The target was a secreted protein from Gammaproteobacteria, or possibly one domain of it: MPGARQRRLIRRPPDSTARMRHHRCMPVSRSSVLRSVSLLVASLWPALGAAQAPPASATAAATEEAAPAVTPGTGDAWVDQHLADMGSYAQRYPASFIDEVARYTGTPRAYVQALLQVHGWHAGDIYFACFWAQTVQLSCRDTVRAYSRDHRDGWEGVVTRLSVAPDNLYMRALRHAIVASYDRWERPITLDALLRRQLGDHAQRLEAARQASEAAEAAAQAGL

The starting design was a 63-residue minibinder: MSEEERLRRLFRRFYRRYRRLRRRYGGGFDFWDFYRRLAKLFRLFKRNGLEEEFLRLYRRFFA

A model of the two together, with the target as the first chain:
Amino acid sequence: MPGARQRRLIRRPPDSTARMRHHRCMPVSRSSVLRSVSLLVASLWPALGAAQAPPASATAAATEEAAPAVTPGTGDAWVDQHLADMGSYAQRYPASFIDEVARYTGTPRAYVQALLQVHGWHAGDIYFACFWAQTVQLSCRDTVRAYSRDHRDGWEGVVTRLSVAPDNLYMRALRHAIVASYDRWERPITLDALLRRQLGDHAQRLEAARQASEAAEAAAQAGL
Amino acid sequence: MSEEERLRRLFRRFYRRYRRLRRRYGGGFDFWDFYRRLAKLFRLFKRNGLEEEFLRLYRRFFA
């Protein structure tokens, strides 16, 4: 059962439980993004966050652009741009953002929600913390703690303290995570030259997936 | 067999798996999972004092 257009697409198939249990190669073709079903679905967590209103004032809507322009400082301009853009996405669609991070990094949803809505973290920082942690086998919480302790040199400084020499392998991982998240959000994204070389038919595959989803929905409505 | 040779074999096996999956799935290949696993392999090399060897292999096979 394919998810509903937007939401379900996000949910089901992709949760290639690939994570831990198995790294059985996540075969992902255009359609197999759907097939990689993985599963996990992250089971479960008690989604309880402190649902308190997020720290509101500073980021109030009246000044969506008034918040200080915080540069994530990852050392990769394309990544920084998209991490910054995620603030706008998460402001409009916080549940979808929280679900994405929790599902694809195995981080408890309540924890992601608390970072965003109680502790006022910028969405791009949450995204980086949790997805980057996957590349070095740390938890999102470990990475959040390291950032909270010292981020004077941006994310690049945090990453340097935690593990990896300046080889950009984890930035390549993050680039692809970002593209996949934007695809699931149906949010437009422009690929740079490297990503276009790796994902040359990306726009065509995205359009074909959208058309297939519409056809499946139409068939379901018609009783086929 | 030395640790270095064991890690080189692991790298080559990883590369063969990449080539197989890339061919099977084409543009739908899961680059996120792949690069995440490759970064883990880099950490294993680095922890064993073999960072430069990893970089040589990486440039040779993924250049």

Every structure and effect here was computed rather than measured, by comparing how a model rated each predicted interface.

We began with Phe31Thr, in the binder's second helix, and computed binding went down sharply. The phenylalanine had rested against the target's His176, Gln198 and Leu199. With threonine, the model could not place the binder reliably, so we could only infer that a small polar side chain made a poor substitute for the ring.

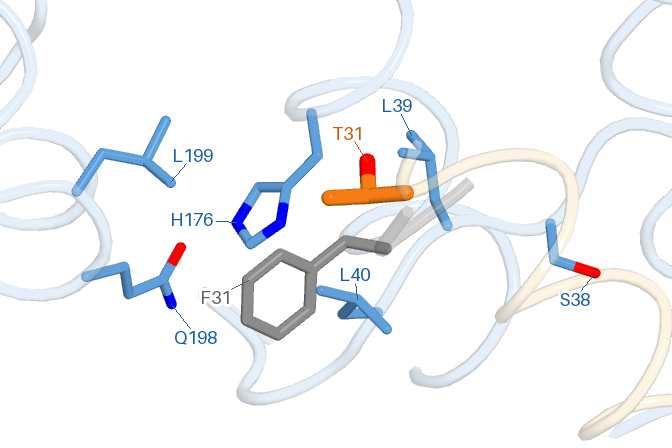
Phe31Thr near target His176, Gln198 and Leu199, with the old side chain in gray, the new one in orange and target residues in blue. Each close-up shows one of several predicted models, with close polar atoms joined by dashes; the text counts only contacts that most of the models share.

Arg22Phe, in the first helix, ranked far lower than the starting design. The arginine had only grazed the target's Gln198, and the mutant had no trustworthy pose. So light a contact did not explain so large a drop.

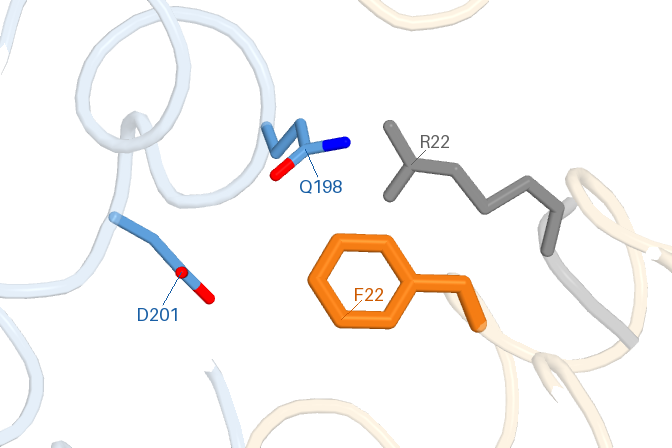
Arg22Phe beside target Gln198 and Asp201.

Arg22Tyr was also predicted to weaken binding greatly. Again the faint touch on the target's Gln198 gave way to an uncertain complex. Adding a hydroxyl to the ring was no remedy, which suggested that this position needed arginine's charge or flexibility.

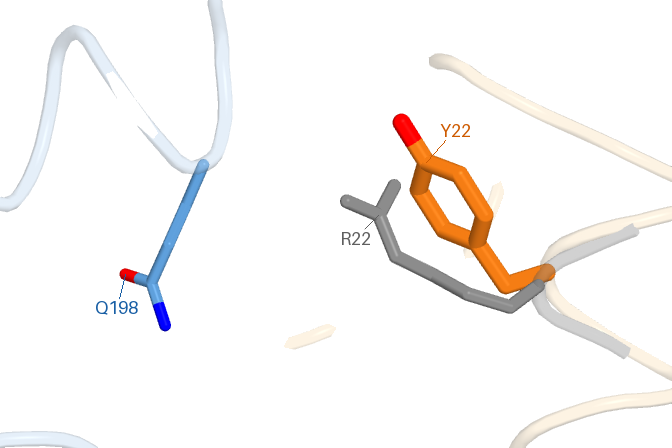
Arg22Tyr laid onto the earlier design's pose, with target Gln198.

Back at position 31, Phe31Ser underperformed in silico, though less severely than threonine. It too left the binder's placement unresolved. Both results fitted the idea that the target's His176, Gln198 and Leu199 called for a broad, nonpolar partner.

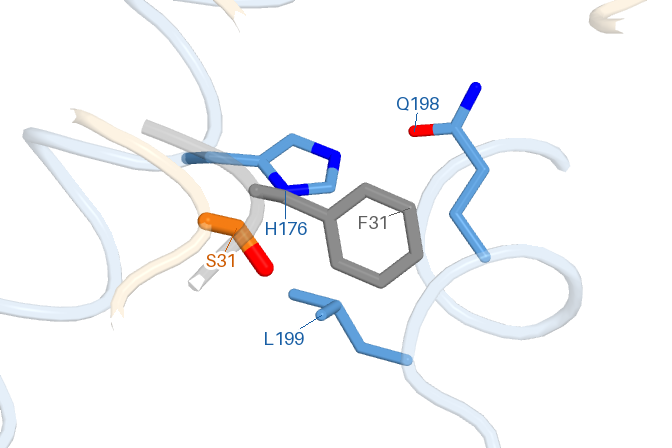
Phe31Ser with target His176, Gln198 and Leu199.

Next came Leu55Ala, in the third helix, and computed binding went up substantially, making this mutant the current lead. The leucine had made no consistent contact, whereas the alanine sat against the target's Pro166, and the pose shifted. Binder Arg22 now hydrogen-bonded to the backbone of target Gln198, and binder Arg43 to the Thr135 backbone and to Gln137. Meanwhile, binder Lys40 left target Gln137, and binder Tyr58 left Leu169. Perhaps the smaller side chain let the binder settle into a better position.

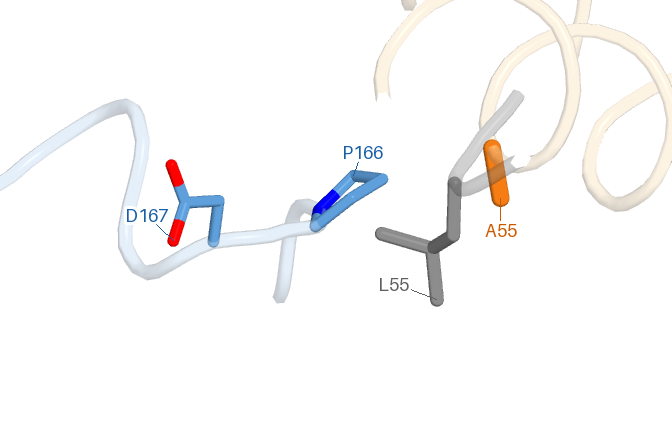
Leu55Ala with target Pro166 and Asp167.

Gly28Ser, at the start of the second helix, ranked level with the current lead and was not kept. The glycine had skimmed the target's Arg205. In a shifted pose, the serine skimmed both that residue and the target's Thr17, but found no firm partner.

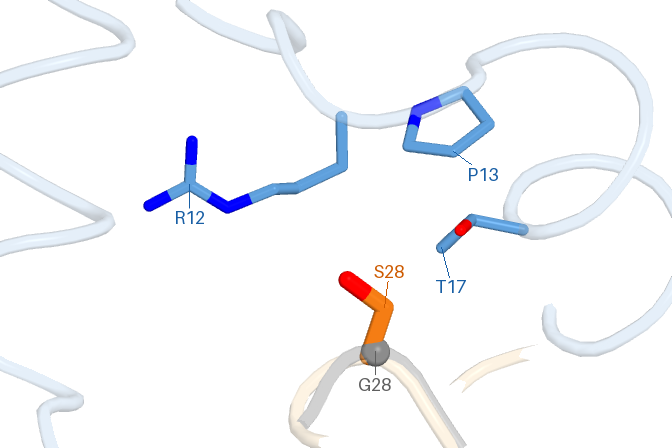
Gly28Ser with target Arg12, Pro13 and Thr17, the old binder laid onto the new pose.

Arg36Leu, further along that helix, was predicted to strengthen binding and became the current lead. Where the arginine had hardly reached the target's Gln134, leucine nestled against both Gln134 and Thr135. Those residues are polar, but their carbon atoms offer some nonpolar surface, which a compact hydrophobic side chain probably covered better than a charged one.

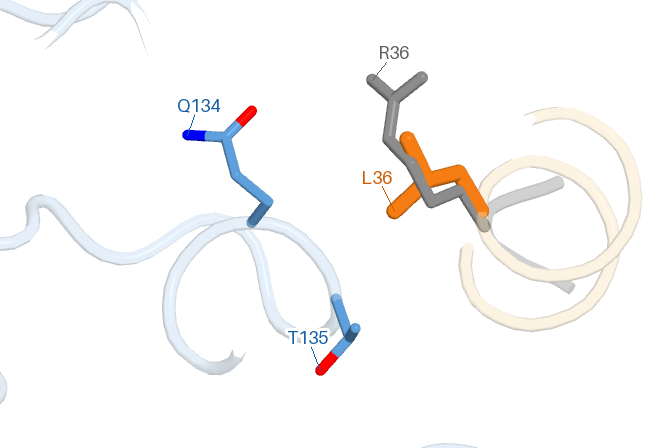
Arg36Leu against target Gln134 and Thr135.

With Trp32Phe, also in the second helix, computed binding fell steeply. The tryptophan had spanned the target's Phe131, Gln134, Thr135, Ala173 and Ala177, and the smaller ring kept all but Thr135. Elsewhere, binder Arg43, Phe54 and Tyr58 lost their respective contacts with target Val136, Pro166 and Asp167, although binder Lys46 reached Val164 and Tyr58 regained Leu169. In this lead, shrinking the ring seemed to unsettle the wider interface.

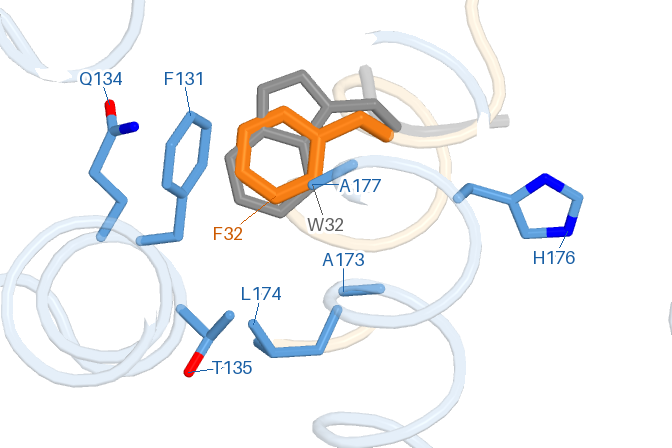
Trp32Phe among target Phe131, Gln134, Thr135, Ala173 and Ala177.

Tyr58Phe, in the third helix, left computed binding about where it was. Removing the hydroxyl cost a hydrogen bond to the target's Asp167, but in a shifted pose the ring lay against Asp167, Leu169 and Arg172. Binder Phe42 and Arg59 picked up contacts too, while binder Arg17 came near the like-charged target Arg5. Gains and losses may have cancelled, and we kept the tyrosine.

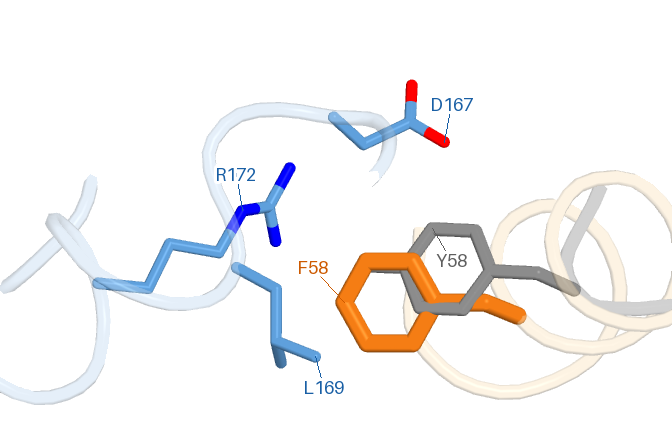
Tyr58Phe with target Asp167, Leu169 and Arg172.

Asp30Asn made no real difference to the ranking either. The pose moved, but neither residue held a lasting contact from this spot in the second helix, so the negative charge appeared to matter little.

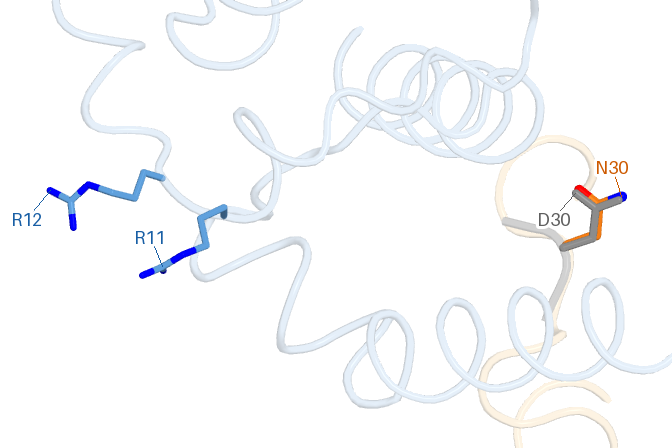
Asp30Asn with target Arg11 and Arg12.

A mutant combining Asp30Ala, Arg43Lys and Lys46Leu, all in the second helix, ranked far below the current lead. Position 30 stayed out of contact, and position 46 lost its slight touch on the target's Ser163. Arg43 had hydrogen-bonded to the target's Thr135 backbone and Gln137 while leaning on Val136, but lysine merely brushed Val136 and Gln137. As the pose shifted, hydrogen bonds to target Arg205 and Asp167 also vanished, and new contacts from binder Phe29, Tyr58 and Phe62 did not compensate. Lysine keeps the charge but lacks arginine's branched array of hydrogen-bond donors, a plausible cause, though the swaps could not be separated.

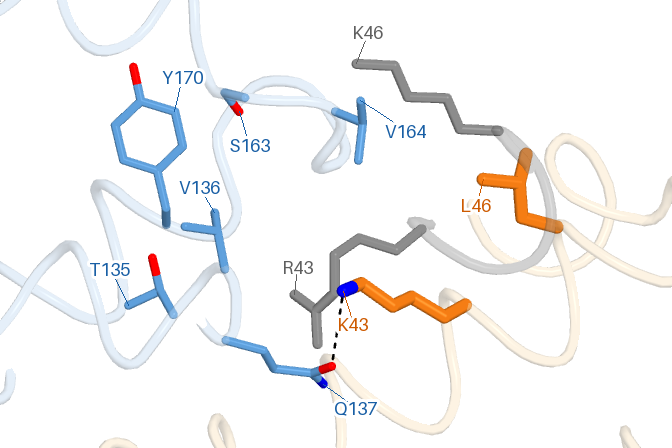
Arg43Lys and Lys46Leu with target Thr135, Val136, Gln137, Ser163 and Val164.

Tyr25Gly, Gly26Ala and Gly28Ser, in and just after the loop between the first two helices, together outperformed in silico and gave us a new current lead. Positions 25 and 26 had made no stable contact. Now the Gly25 backbone hydrogen-bonded to the target's Arg205, taking over from binder Gly27, and Ala26 lightly met Leu199 and Arg205. Position 28, once just within reach of Arg205, now hydrogen-bonded to the target's His176 and fitted against Val179 and Ala180.

In the shifted pose, binder Tyr18 hydrogen-bonded to target Gln198 and binder Arg22 to the Arg197 backbone, while binder Phe31 slipped off Gln198 and Tyr58 lost its bond to Asp167. Glycine permits backbone angles that tyrosine disfavors, so the loop may have reshaped. No single swap earned the credit, and Gly28Ser alone had been neutral in an earlier lead.

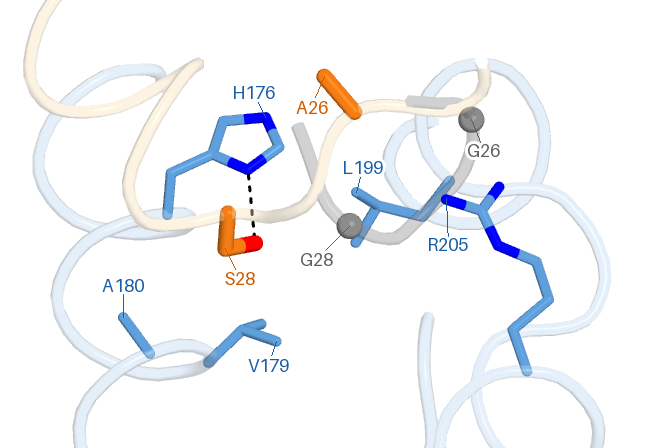
Gly28Ser and Gly26Ala with target His176, Val179, Ala180, Leu199 and Arg205, the old binder laid onto the new pose.

Phe62Ile, near the end of the third helix, ranked about the same and was set aside. A hydrogen bond from this position's backbone to the target's Arg172 faded to a passing touch. Binder Arg59 gained a salt bridge with target Asp167, and binder Phe31 returned to Gln198, possibly offsetting the loss.

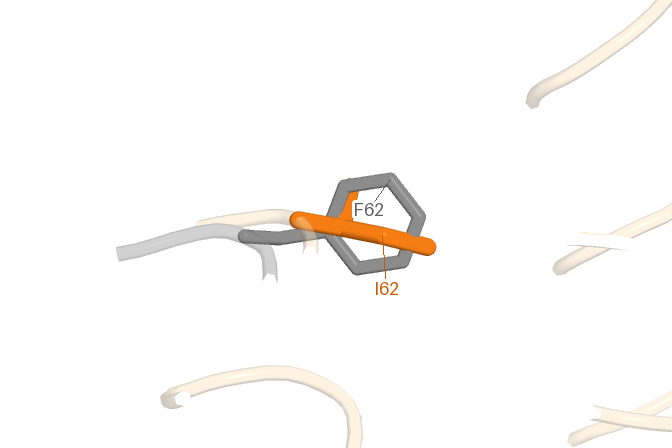
Phe62Ile, with the old binder laid onto the new pose and no target residue near enough to draw.

For Phe54Trp, in the same helix, computed binding held steady. Phenylalanine had sat snugly on the target's Pro166 and Leu169, whereas tryptophan only skirted them and Asp167. Binder Tyr58 moved from Pro166 to Asp167, and binder Phe42 left Val164. The larger ring bought nothing, so phenylalanine stayed.

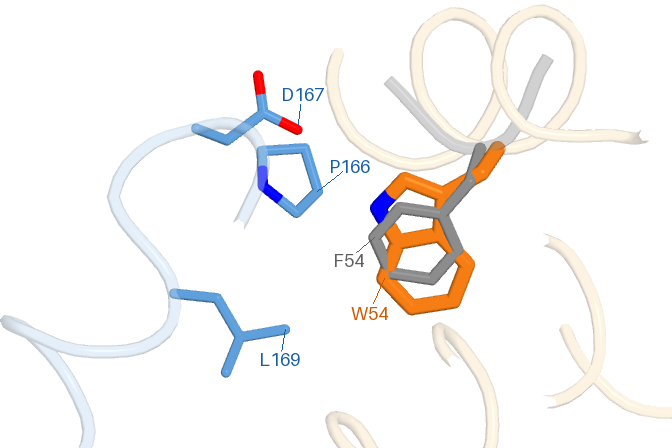
Phe54Trp with target Pro166, Asp167 and Leu169.

Taken together, Trp32Tyr, Leu36Met and Phe62Trp were predicted to weaken binding. Tyrosine kept the target's Ala173, His176 and Ala177 but gave up Phe131, Gln134 and Thr135. Methionine preserved leucine's contacts, and position 62 lost its backbone bond to target Arg172. Binder Phe29, Phe42 and Tyr58 also came away from target Tyr104, Val164 and Pro166, respectively, though Phe31 regained Gln198. Reduced coverage at position 32 may have contributed, but this mutant could not isolate it.

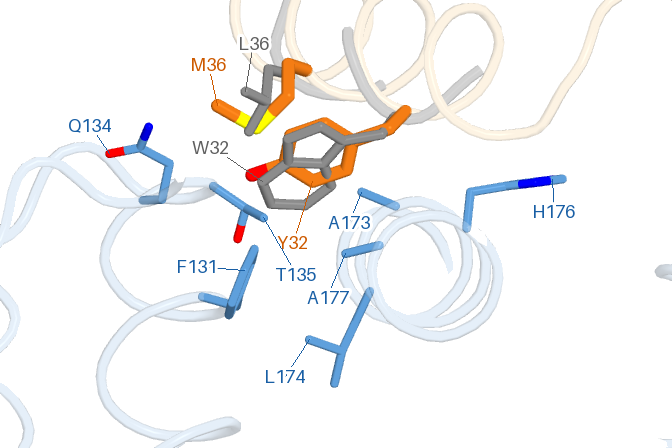
Trp32Tyr and Leu36Met with target Phe131, Gln134, Thr135, Ala173, His176 and Ala177.

Leu36Glu ranked lower than the current lead. Glutamate still touched the target's Gln134 and even hydrogen-bonded to it, and binder Lys40 reached Gln137, but the contact with Thr135 was gone. Both charged residues tried here had now trailed leucine, suggesting that nonpolar coverage was worth more than an added hydrogen bond.

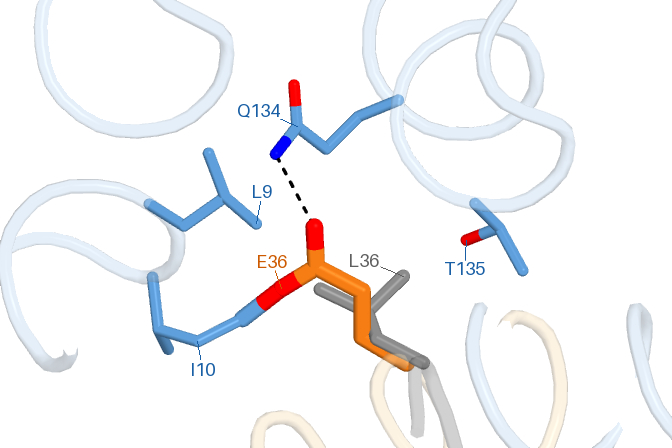
Leu36Glu with target Gln134 and Thr135.

Trp32Phe came up again, and on this lead computed binding was essentially unchanged. The ring retained the target's Phe131, Ala173, His176 and Ala177 but lost Gln134 and Thr135. Binder Gly25 also lost its bond to target Arg205, while binder Tyr58 gained Asp167. Tryptophan stayed, but the same swap had been very costly before. The contacts did not settle why; perhaps the remodelled loop region made the binder less reliant on the larger ring.

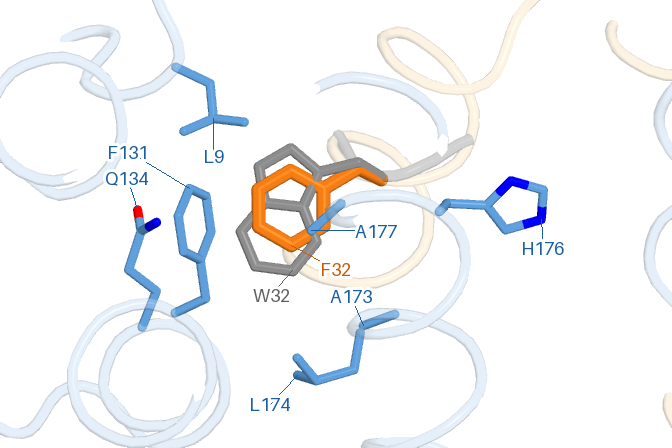
Trp32Phe with target Phe131, Gln134, Ala173, His176 and Ala177.

Gly27Ser, in the loop, ranked neither higher nor lower to any real degree. Serine kept glycine's glancing contact with the target's Leu199 and added one with Ala209. Binder Phe31 recovered Gln198, but Gly25 lost Arg205 and Tyr58 lost Pro166, an apparently even trade.

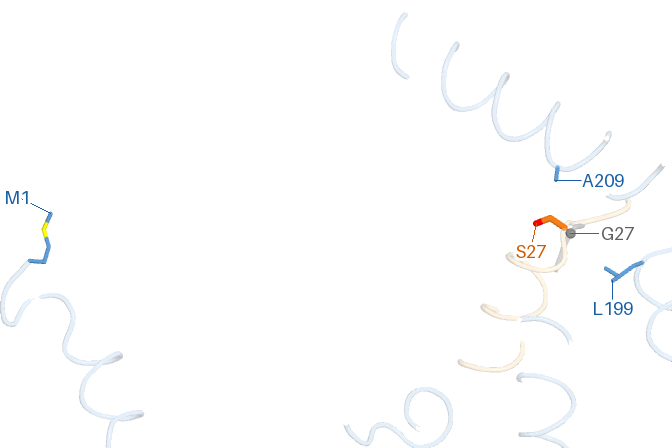
Gly27Ser with target Leu199 and Ala209.

The best design therefore carried Leu55Ala, Arg36Leu, and the combined Tyr25Gly, Gly26Ala and Gly28Ser. It ranked far higher than the start and had a confidently predicted interface.

Its sequence was: MSEEERLRRLFRRFYRRYRRLRRRGAGSFDFWDFYLRLAKLFRLFKRNGLEEEFARLYRRFFA

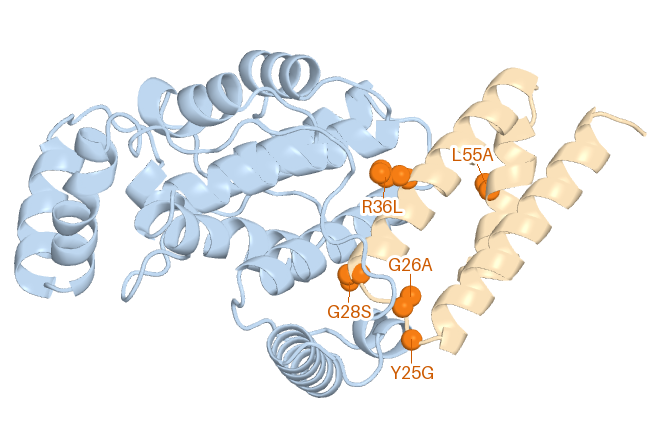
The final complex, with the target in pale blue, the binder in pale orange and the side chains that differ from the start as orange spheres.

So what did this target want? The predictions favored a binder with an aromatic core in its second helix: Phe31 against the target's His176 and Leu199, and Trp32 reaching from Phe131 to Ala177, with phenylalanine tolerated there only after the loop changed. Binder Tyr35, never varied, lay along target Leu169, Arg172, Ala173 and His176. Nearby, they favored a nonpolar leucine at 36 over the target's Gln134 and Thr135. The third helix did best with a small residue at 55, while its rings at 54 and 58 covered target Pro166 and Leu169 and tolerated conservative swaps.

Around that core, the favored design used Tyr18 and Arg22 to hydrogen-bond with the target's Gln198 and Arg197, and Arg43 to do so with Thr135 and Gln137. Small residues at 25, 26 and 28, supported only as a set, met the target's Arg205 and His176. The predictions argued against small polar residues at 31, aromatic rings at 22, charge at 36 and, more tentatively, lysine at 43.